Computed changes to a nanobody against phenylacetic acid degradation protein PaaD

The target is phenylacetic acid degradation protein PaaD from Alphaproteobacteria.

Target sequence: MTPKERAEKSAYAMWASDRASQWVGIELQDIDEGFARLTLCLKAHHCNGHGIGHGGITFLLADSAFAFACNSRNQITVAMHNMISFLNPTHEGDILIAEARETSLNGKNGIYDVRVMNQHNEVVAEMRGMSRAIKGQVFQD

Starting nanobody binder, numbered sequentially rather than by an antibody scheme: QVQLVESGGGLVQAGGSLRLSCAASGSISDLNNVGWYRQAPGKQRELVAAIISRRLRFYADSVKGRFTLSRDNAKNTVYLQMNSLKPEDTAVYYCNVLNPGNYWGQGTQVTVSS

In silico complex, binder last:
Amino acid sequence: MTPKERAEKSAYAMWASDRASQWVGIELQDIDEGFARLTLCLKAHHCNGHGIGHGGITFLLADSAFAFACNSRNQITVAMHNMISFLNPTHEGDILIAEARETSLNGKNGIYDVRVMNQHNEVVAEMRGMSRAIKGQVFQD
Amino acid sequence: QVQLVESGGGLVQAGGSLRLSCAASGSISDLNNVGWYRQAPGKQRELVAAIISRRLRFYADSVKGRFTLSRDNAKNTVYLQMNSLKPEDTAVYYCNVLNPGNYWGQGTQVTVSS
């Protein structure tokens, strides 16, 4: 099984039960070992009381991308610490693109950087996620 | 309650083609996570093709370029087009739907003669 196949099988298993990401309207676009790309088209119900995109929605998108990337090796992996910086506001109609990339893997501990851009390639957020692999497999091989 | 019915299996010469169908009925409204597995005699079941999400597909290396998934939502059916079939593709093929549950069809036999 190639690393790409393992990542795809992991995403297949995880996406099936990811009700939160699907409920928000997130789409899984690509997966590879230590990498995930997810998108979200912002709707009115993703906006705050000022009519701009809610930062928590951007954070959820980044966290979901992180989750797929850190589970891509078929080892159940959970978030330990996430920190996000919001760099530009988001608006209804924006297409947000989150790309999570593994930067370090040391034993059970991983570090991932997630960049969220809009349809104009403007960076709207940067997140660093710290992950911990735990007992169990995402799919049975 | 969801029922899955595979069809389209049979005997075919090496190099030939078959199209498998997985028709879903019951309380399933979307085919969000559909996988095709195969099991040859004495072997473990393996995933050969899957719809992961709207745009993302999986194909095992052994079938990549030869097998193609498609979906007809109006018929609540997923298809597996199998081209350039080889004797090693001989197996019982099962479709599986993971969401809203974990549902399996009864399988359809594919036999590829040399």

All structures and outcomes described here are model predictions, and none is an experimental measurement.

Trial 1. Leu56→Ile + Arg57→Tyr in the binder is predicted to diminish binding, so the starting design remains the incumbent. In CDR2, Leu56 lies against target strand residues Leu28, Asp30 and Ile31, whereas isoleucine trades Ile31 for Gln29. Arg57 only grazes target Glu8, and tyrosine finds no lasting partner. Contacts with target Ala11 and Ala16 are lost elsewhere, and these may outweigh gains at Tyr12 and Trp15.

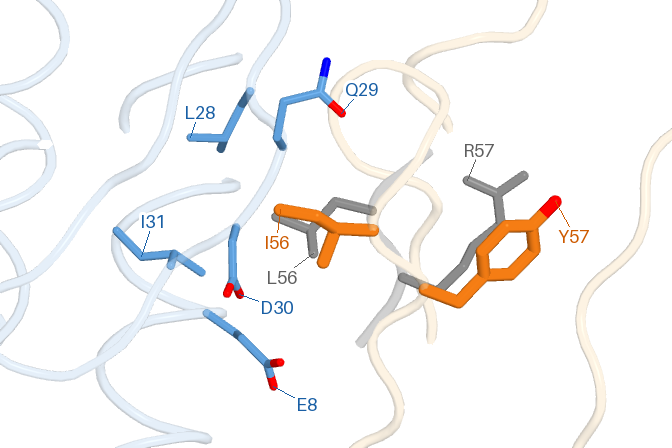
Leu56→Ile + Arg57→Tyr, with old side chains in gray, new ones in orange, and target Glu8 and Leu28 to Ile31 in blue. The close-ups each come from a single predicted structure, whose polar contacts are dashed; the description keeps to bonds found in a majority of the models.

Trial 2. Val34→Leu + Ala50→Gly + Ile52→Asp is strongly disfavored by the calculation. In the incumbent, CDR1 residue Val34 brushes target Tyr12, Ala50 rests against it, and Ile52 covers target helix residues Glu8, Ala11 and Tyr12. The variant cannot be placed reliably. Removing nonpolar surface and putting a carboxylate near target Glu8 are plausible causes.

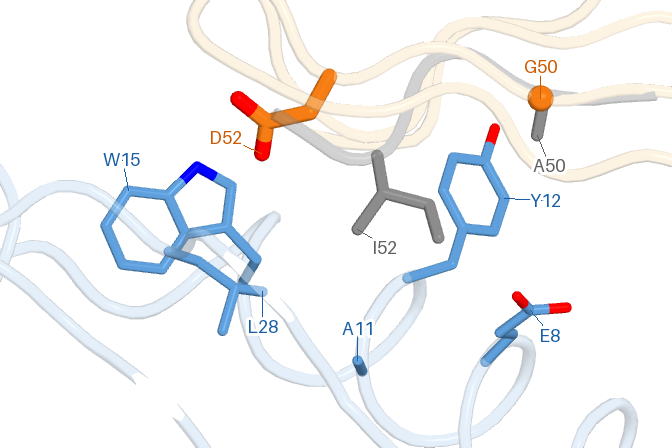
Ile52→Asp + Ala50→Gly, laid onto the earlier pose, with target Glu8, Ala11 and Tyr12.

Trial 3. Arg54→Pro + Phe58→Ile + Pro100→Tyr + Asn102→Glu comes out far behind in the prediction. Proline gives up the salt bridge from binder Arg54 to target Glu27. Phe58 spans target Glu5, Glu8 and Lys9, while the smaller isoleucine reaches only Glu8. Neither CDR3 position engages the target steadily before or after, so the CDR2 losses are the likelier explanation.

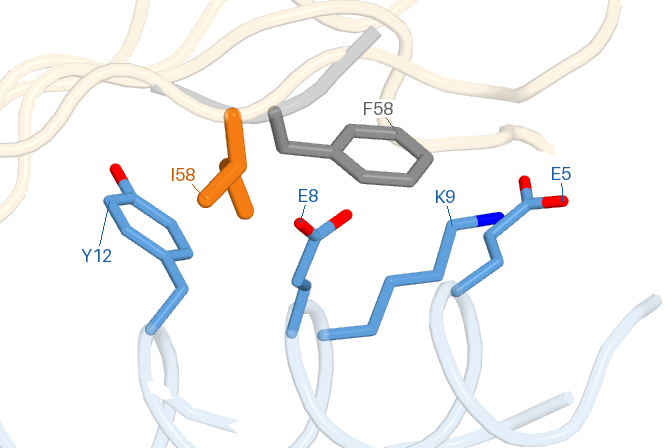
Phe58→Ile beside target Glu5, Glu8, Lys9 and Tyr12.

Trial 4. Leu56→Tyr + Phe58→Tyr + Asn99→Asp + Pro100→Gly is predicted to boost binding and becomes the incumbent. Like leucine, Tyr56 lies on target Asp30 and Ile31, but it also hydrogen bonds to target Lys4 and Glu8. Tyr58 keeps target Glu8, leaves Lys9 and hydrogen bonds to Glu5. In CDR3, Asp99 loses asparagine's contact with target Ala16, and Gly100 just reaches target Arg19. Elsewhere, binder Arg55 gains a salt bridge to target Glu27, and binder Asn96 a backbone hydrogen bond to target Tyr12. Tyrosine hydroxyls probably suit this charged helix face, although no change is isolated.

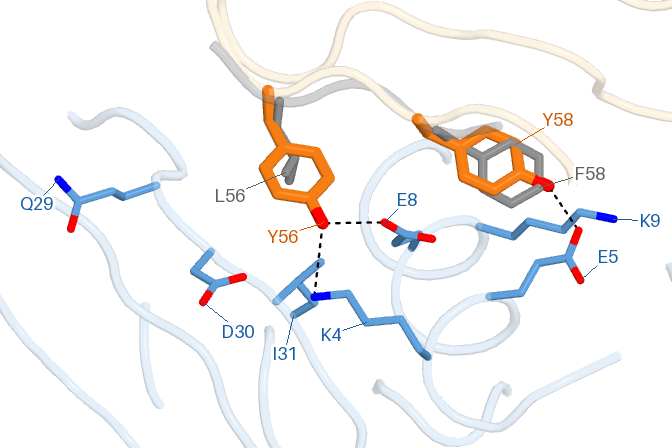
Leu56→Tyr + Phe58→Tyr with target Lys4, Glu5, Glu8, Asp30 and Ile31.

Trial 5. With Ile52→Tyr + Ser53→Thr + Tyr56→Phe + Leu98→Val, the design is expected to be a much weaker binder. No dependable pose emerges. Binder Ile52 sits among target Ala11, Tyr12 and Leu28, where a ring may not fit, and phenylalanine lacks the hydroxyl that Tyr56 offers target Lys4 and Glu8. Branching near the backbone could also disturb the contacts of Ser53 with target Trp15 and of Leu98 with target Tyr12.

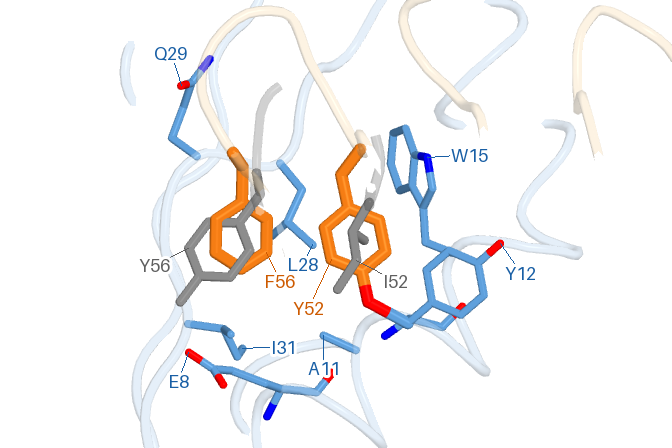
Tyr56→Phe + Ile52→Tyr near target Glu8, Ala11, Tyr12 and Leu28.

Trial 6. Ile52→Leu + Gly100→His is expected to hurt greatly. The complex is too uncertain to yield new contacts. Leucine matches isoleucine in size but branches differently, which may matter between target Ala11, Tyr12 and Leu28. Alternatively, binder Gly100, which scarcely meets target Arg19, may permit a CDR3 conformation that histidine resists.

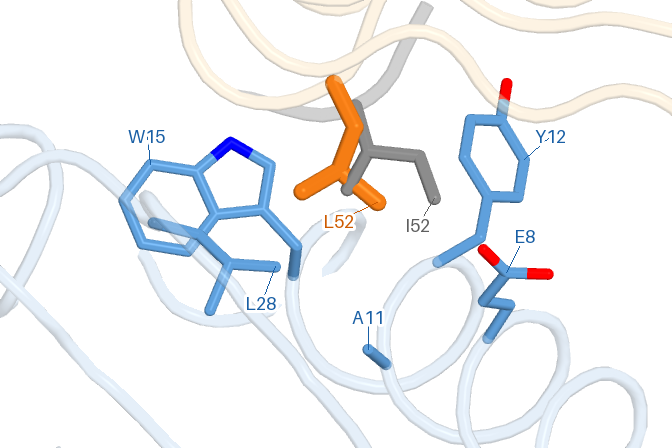
Ile52→Leu among target Ala11, Tyr12, Trp15 and Leu28.

Trial 7. Ile51→Ser + Ser53→Tyr + Tyr56→Gly + Tyr58→Asn falls far behind in the prediction. The variant has no well-defined placement. Binder Ile51 hardly touches the target and may instead support the fold. The other changes remove the rings lying on target Glu8 and add bulk where Ser53 fits against target Trp15 and Leu28, any of which could unseat CDR2.

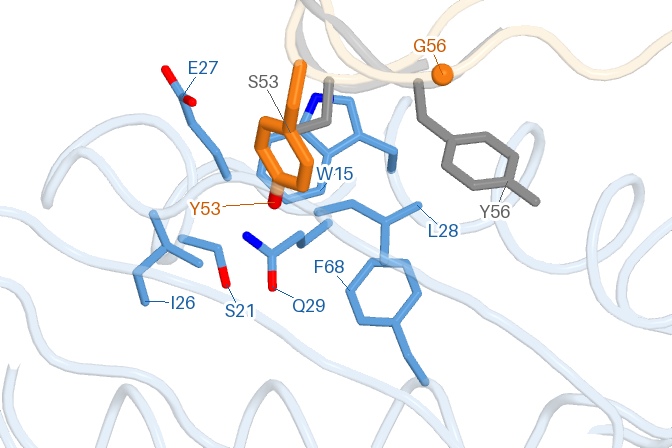
Tyr56→Gly + Ser53→Tyr, laid onto the earlier pose, with target Trp15 and Ile26 to Gln29.

Trial 8. Ile52→Leu + Arg54→His + Gly101→Gln is predicted to diminish binding sharply. Again the pose is unresolved. Histidine, shorter and mostly neutral, is unlikely to preserve arginine's salt bridge to target Glu27, while Gly101 has no stable contact to lose. The recurrence of Ile52→Leu from trial 6 casts suspicion on that change without isolating it.

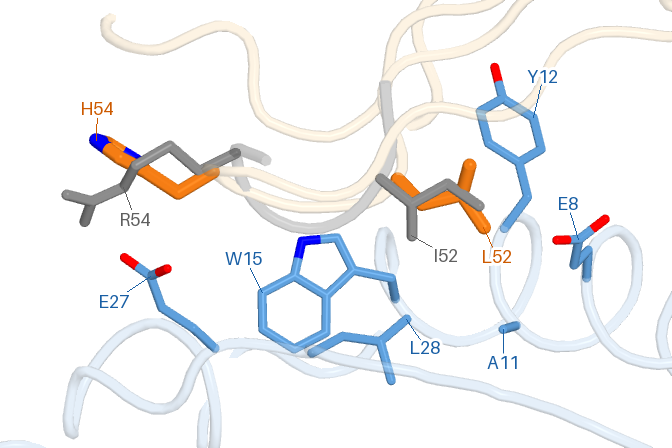
Ile52→Leu + Arg54→His with target Ala11, Tyr12, Glu27 and Leu28.

Trial 9. Ser53→Lys + Arg54→Tyr is heavily disfavored by the calculation, which gives no trustworthy complex. In the incumbent, Ser53 hydrogen bonds to the backbone of target Leu28, and Arg54 pairs with target Glu27. Lysine may be too long for so close an approach to the strand, and tyrosine cannot supply arginine's charge.

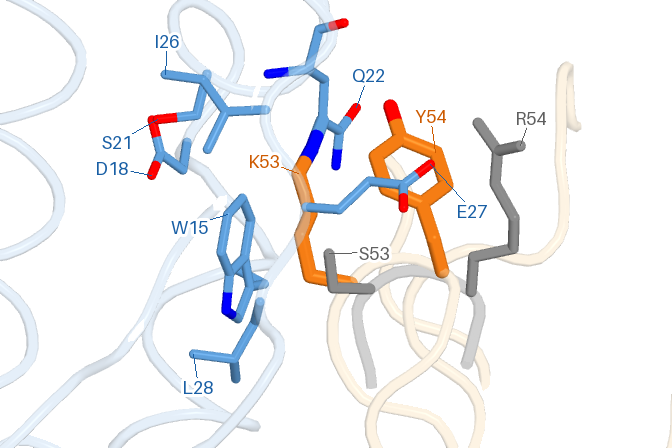
Ser53→Lys + Arg54→Tyr beside target Trp15, Gln22, Glu27 and Leu28.

Trial 10. Asn32→Asp + Arg54→Lys comes out ahead in the prediction, and both changes pass into the incumbent. Lysine retains arginine's packing and salt bridge with target Glu27, consistent with a positive charge suiting this site. Binder position 32, in CDR1, makes no persistent contact in either form. These contacts do not explain the gain.

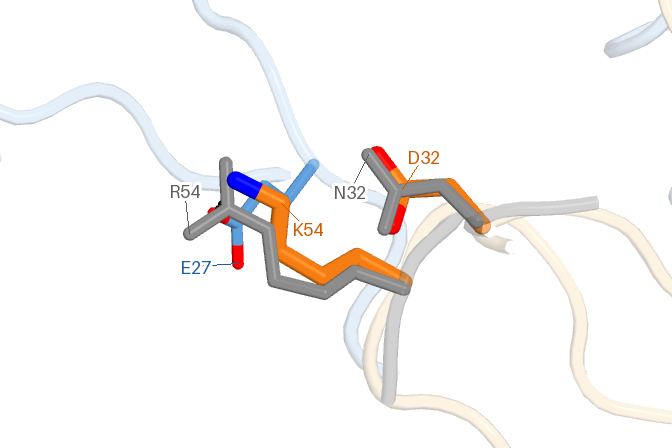
Arg54→Lys + Asn32→Asp with target Glu27.

Trial 11. Ser29→Thr + Asp30→Asn + Ser53→Gly is expected to hurt. The CDR1 positions are peripheral, with Asn30 merely brushing target Gln22. Glycine loses serine's hydrogen bond to target Leu28 and most of its contact with Trp15. The salt bridge from binder Lys54 to target Glu27 also disappears, as do hydrogen bonds to target Lys4 and Ala16. In this sequence context, CDR2 seems to sit less securely on the strand.

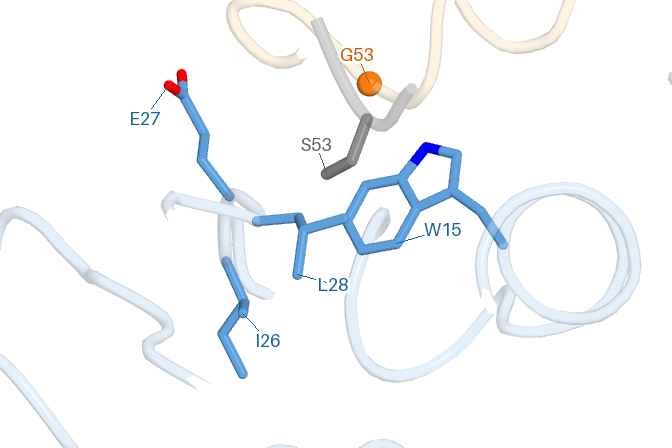
Ser53→Gly near target Trp15, Ile26, Glu27 and Leu28.

Trial 12. Tyr56→Leu + Tyr58→Ile + Asp99→Gly is expected to give a far weaker binder. The pose shifts, and Leu56 retains only target Gln29 from tyrosine's network. Binder position 58 moves from target Glu8 to Ile95, and position 99 exchanges the incumbent's salt bridge with target Arg19 for a backbone hydrogen bond to target Asn121. Binder Asn33 also leaves target Tyr12 and Trp15. Together, the replaced side chains appear to help fix the nanobody's orientation.

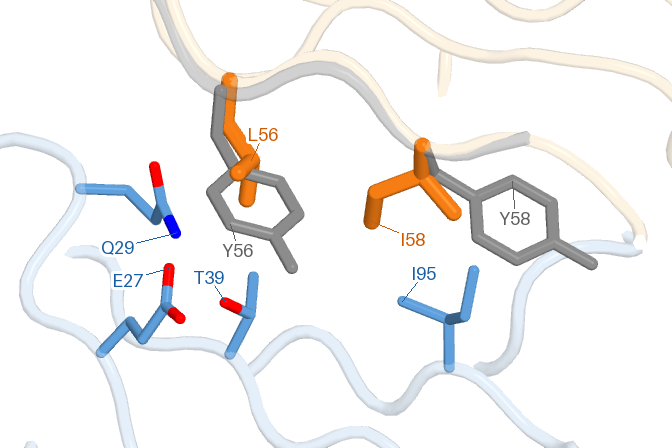
Tyr56→Leu + Tyr58→Ile, with the old binder laid onto the new pose, near target Glu27, Gln29, Thr39 and Ile95.

Trial 13. Tyr58→Ile + Leu98→Gln + Asp99→Asn is disfavored by the calculation. Ile58 still meets target Glu8, and Gln98 still meets target Tyr12 and Ala16, but neutral Asn99 forfeits the salt bridge to target Arg19. Binder Asn33 and Asn96 also lose hydrogen bonds to target Tyr12. The missing charge and a polar amide on a largely nonpolar patch may both contribute.

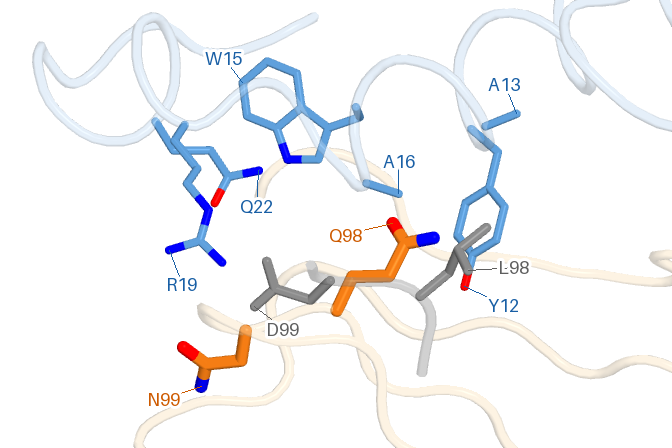
Leu98→Gln + Asp99→Asn with target Tyr12, Ala16 and Arg19.

Trial 14. For Val34→Asn + Ile52→Phe + Tyr56→Phe + Leu98→Ala, binding is predicted to diminish greatly. Without a credible pose, the causes can only be inferred. Phe52 may crowd target Ala11 and Tyr12, Phe56 lacks the hydroxyl for target Lys4 and Glu8, and Ala98 offers less surface to target Tyr12 and Ala16. Val34 barely meets the target, so asparagine there may instead disturb the binder's core.

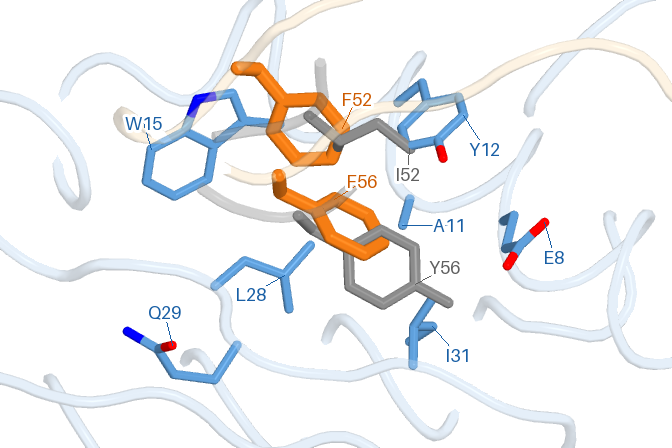
Tyr56→Phe + Ile52→Phe beside target Glu8, Ala11, Tyr12 and Leu28.

Trial 15. Ser53→Gly + Asn102→Asp comes out behind in the prediction. Binder position 102 has no steady partner either way. As in trial 11, glycine releases target Leu28, binder Lys54 loses its salt bridge to target Glu27, and binder Gly100 loses its backbone hydrogen bond to target Ala16. The repetition suggests that glycine is unfavorable in this version of CDR2.

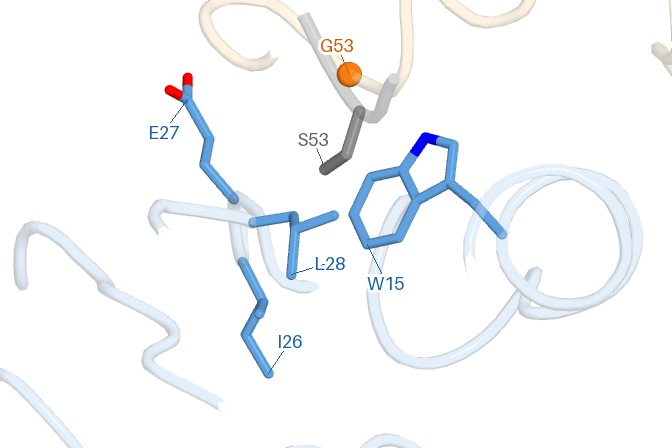
Ser53→Gly with target Trp15 and Ile26 to Leu28.

Trial 16. Ser53→Gly + Lys54→Arg + Arg57→Ile is favored by the calculation and becomes the incumbent. Serine's packing is gone, but binder Gly53 and Tyr56 both form backbone-to-backbone hydrogen bonds with target Leu28. In place of lysine's salt bridge, Arg54 lies across target Trp15, Gln22 and Glu27 and hydrogen bonds to the backbones of Gln22 and Ile26. Binder position 57 has no lasting contact before or after. Glycine may leave room for arginine's broad guanidinium group, which would explain the contrast with trials 11 and 15, although Ile57 could also contribute indirectly.

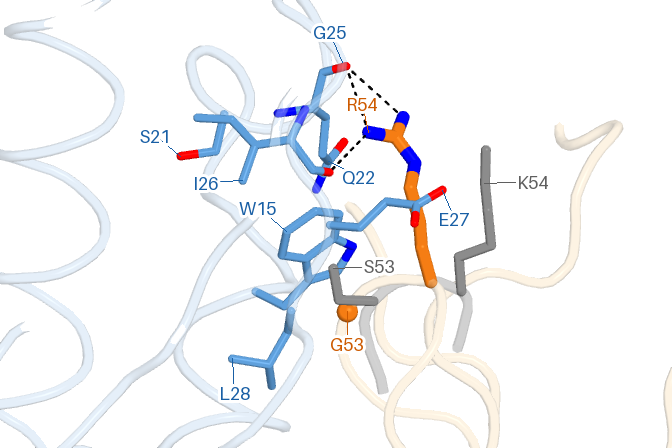
Lys54→Arg + Ser53→Gly with target Trp15, Gln22, Ile26, Glu27 and Leu28.

Trial 17. Gly35→Leu + Tyr56→Lys + Leu98→Ile is expected to hurt severely. The prediction settles on no reliable arrangement. Binder Gly35 hydrogen bonds to target Tyr12 through its backbone, and a leucine could obstruct that approach. Lysine might pair with target Glu8 but lacks the ring that covers the target strand. Isoleucine may also fit target Tyr12 and Ala16 less well than Leu98.

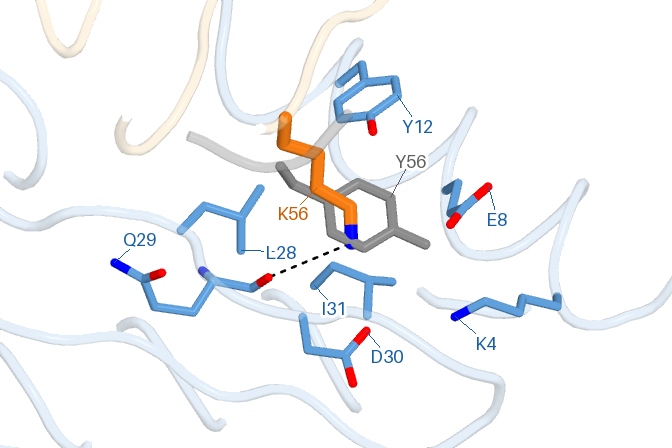
Tyr56→Lys near target Lys4, Glu8 and Leu28 to Ile31.

Trial 18. Arg54→Lys + Arg55→Ser + Tyr56→Phe + Tyr58→Phe comes out far behind the incumbent in the prediction. Lys54 contacts only target Glu27, and Ser55 loses arginine's salt bridge to that residue. Phe56 keeps its packing but not the hydrogen bond to target Glu8, while Phe58 adds contacts with target Lys9 and Tyr12. Binder Gly53 and Asp99 lose their bonds to target Leu28 and Arg19, respectively. The added packing apparently cannot replace these polar interactions.

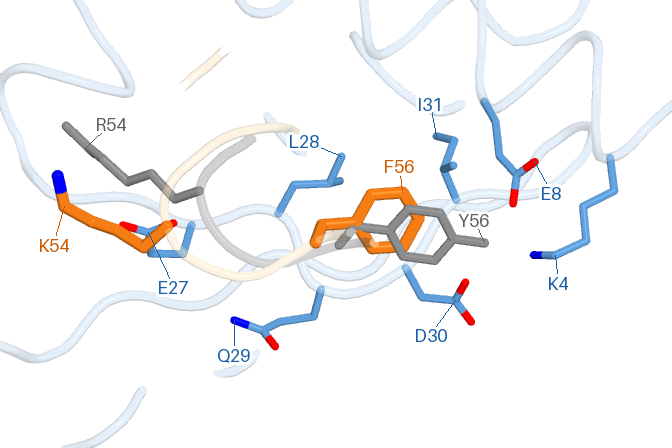
Tyr56→Phe + Arg54→Lys with target Lys4, Glu8 and Glu27 to Ile31.

The best design overall is that of trial 16, which has a confidently modelled interface and is expected to be a much stronger binder than the start. It carries Asn32→Asp + Ser53→Gly + Leu56→Tyr + Arg57→Ile + Phe58→Tyr + Asn99→Asp + Pro100→Gly, with position 54 restored to arginine.

Final sequence: QVQLVESGGGLVQAGGSLRLSCAASGSISDLDNVGWYRQAPGKQRELVAAIIGRRYIYYADSVKGRFTLSRDNAKNTVYLQMNSLKPEDTAVYYCNVLDGGNYWGQGTQVTVSS

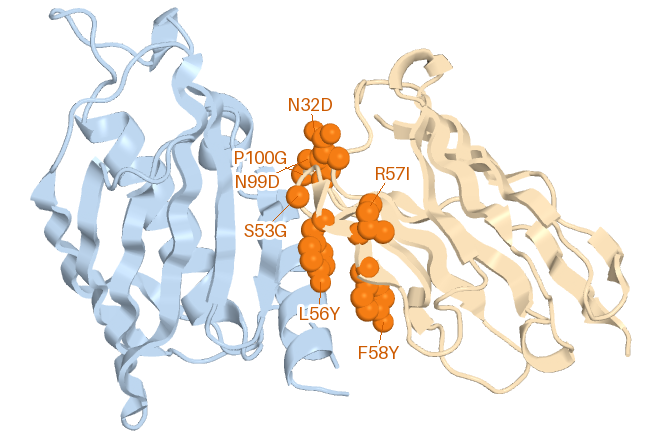
The final complex, with the target in pale blue, the binder in pale orange, and side chains that differ from the start as orange spheres.

The predictions favor a binder that surrounds target Tyr12 while holding CDR2 against the target strand from Glu27 to Ile31. Around Tyr12, the favored binder has hydrogen-bonding Asn33 and Asn96, small Gly35 and Ala50, and aliphatic Ile52 and Leu98. Along the strand, it combines Gly53 with Arg54 for hydrogen bonds to the target backbone, and offers positive Arg55 to target Glu27. Binder Tyr56 links strand and helix with its ring and hydroxyl, and an aromatic residue at position 58 covers target Glu8. In CDR3, acidic Asp99 pairs with target Arg19, and Gly100 bonds to the backbone of target Ala16.

The predictions disfavor designs that replace binder Ile52, add bulk at positions 35 or 53, combine Gly53 with Lys54, remove the positive charge at 54 or 55, or give up Tyr56. Because every trial combines changes, these preferences are inferred from patterns and are not established for any residue alone.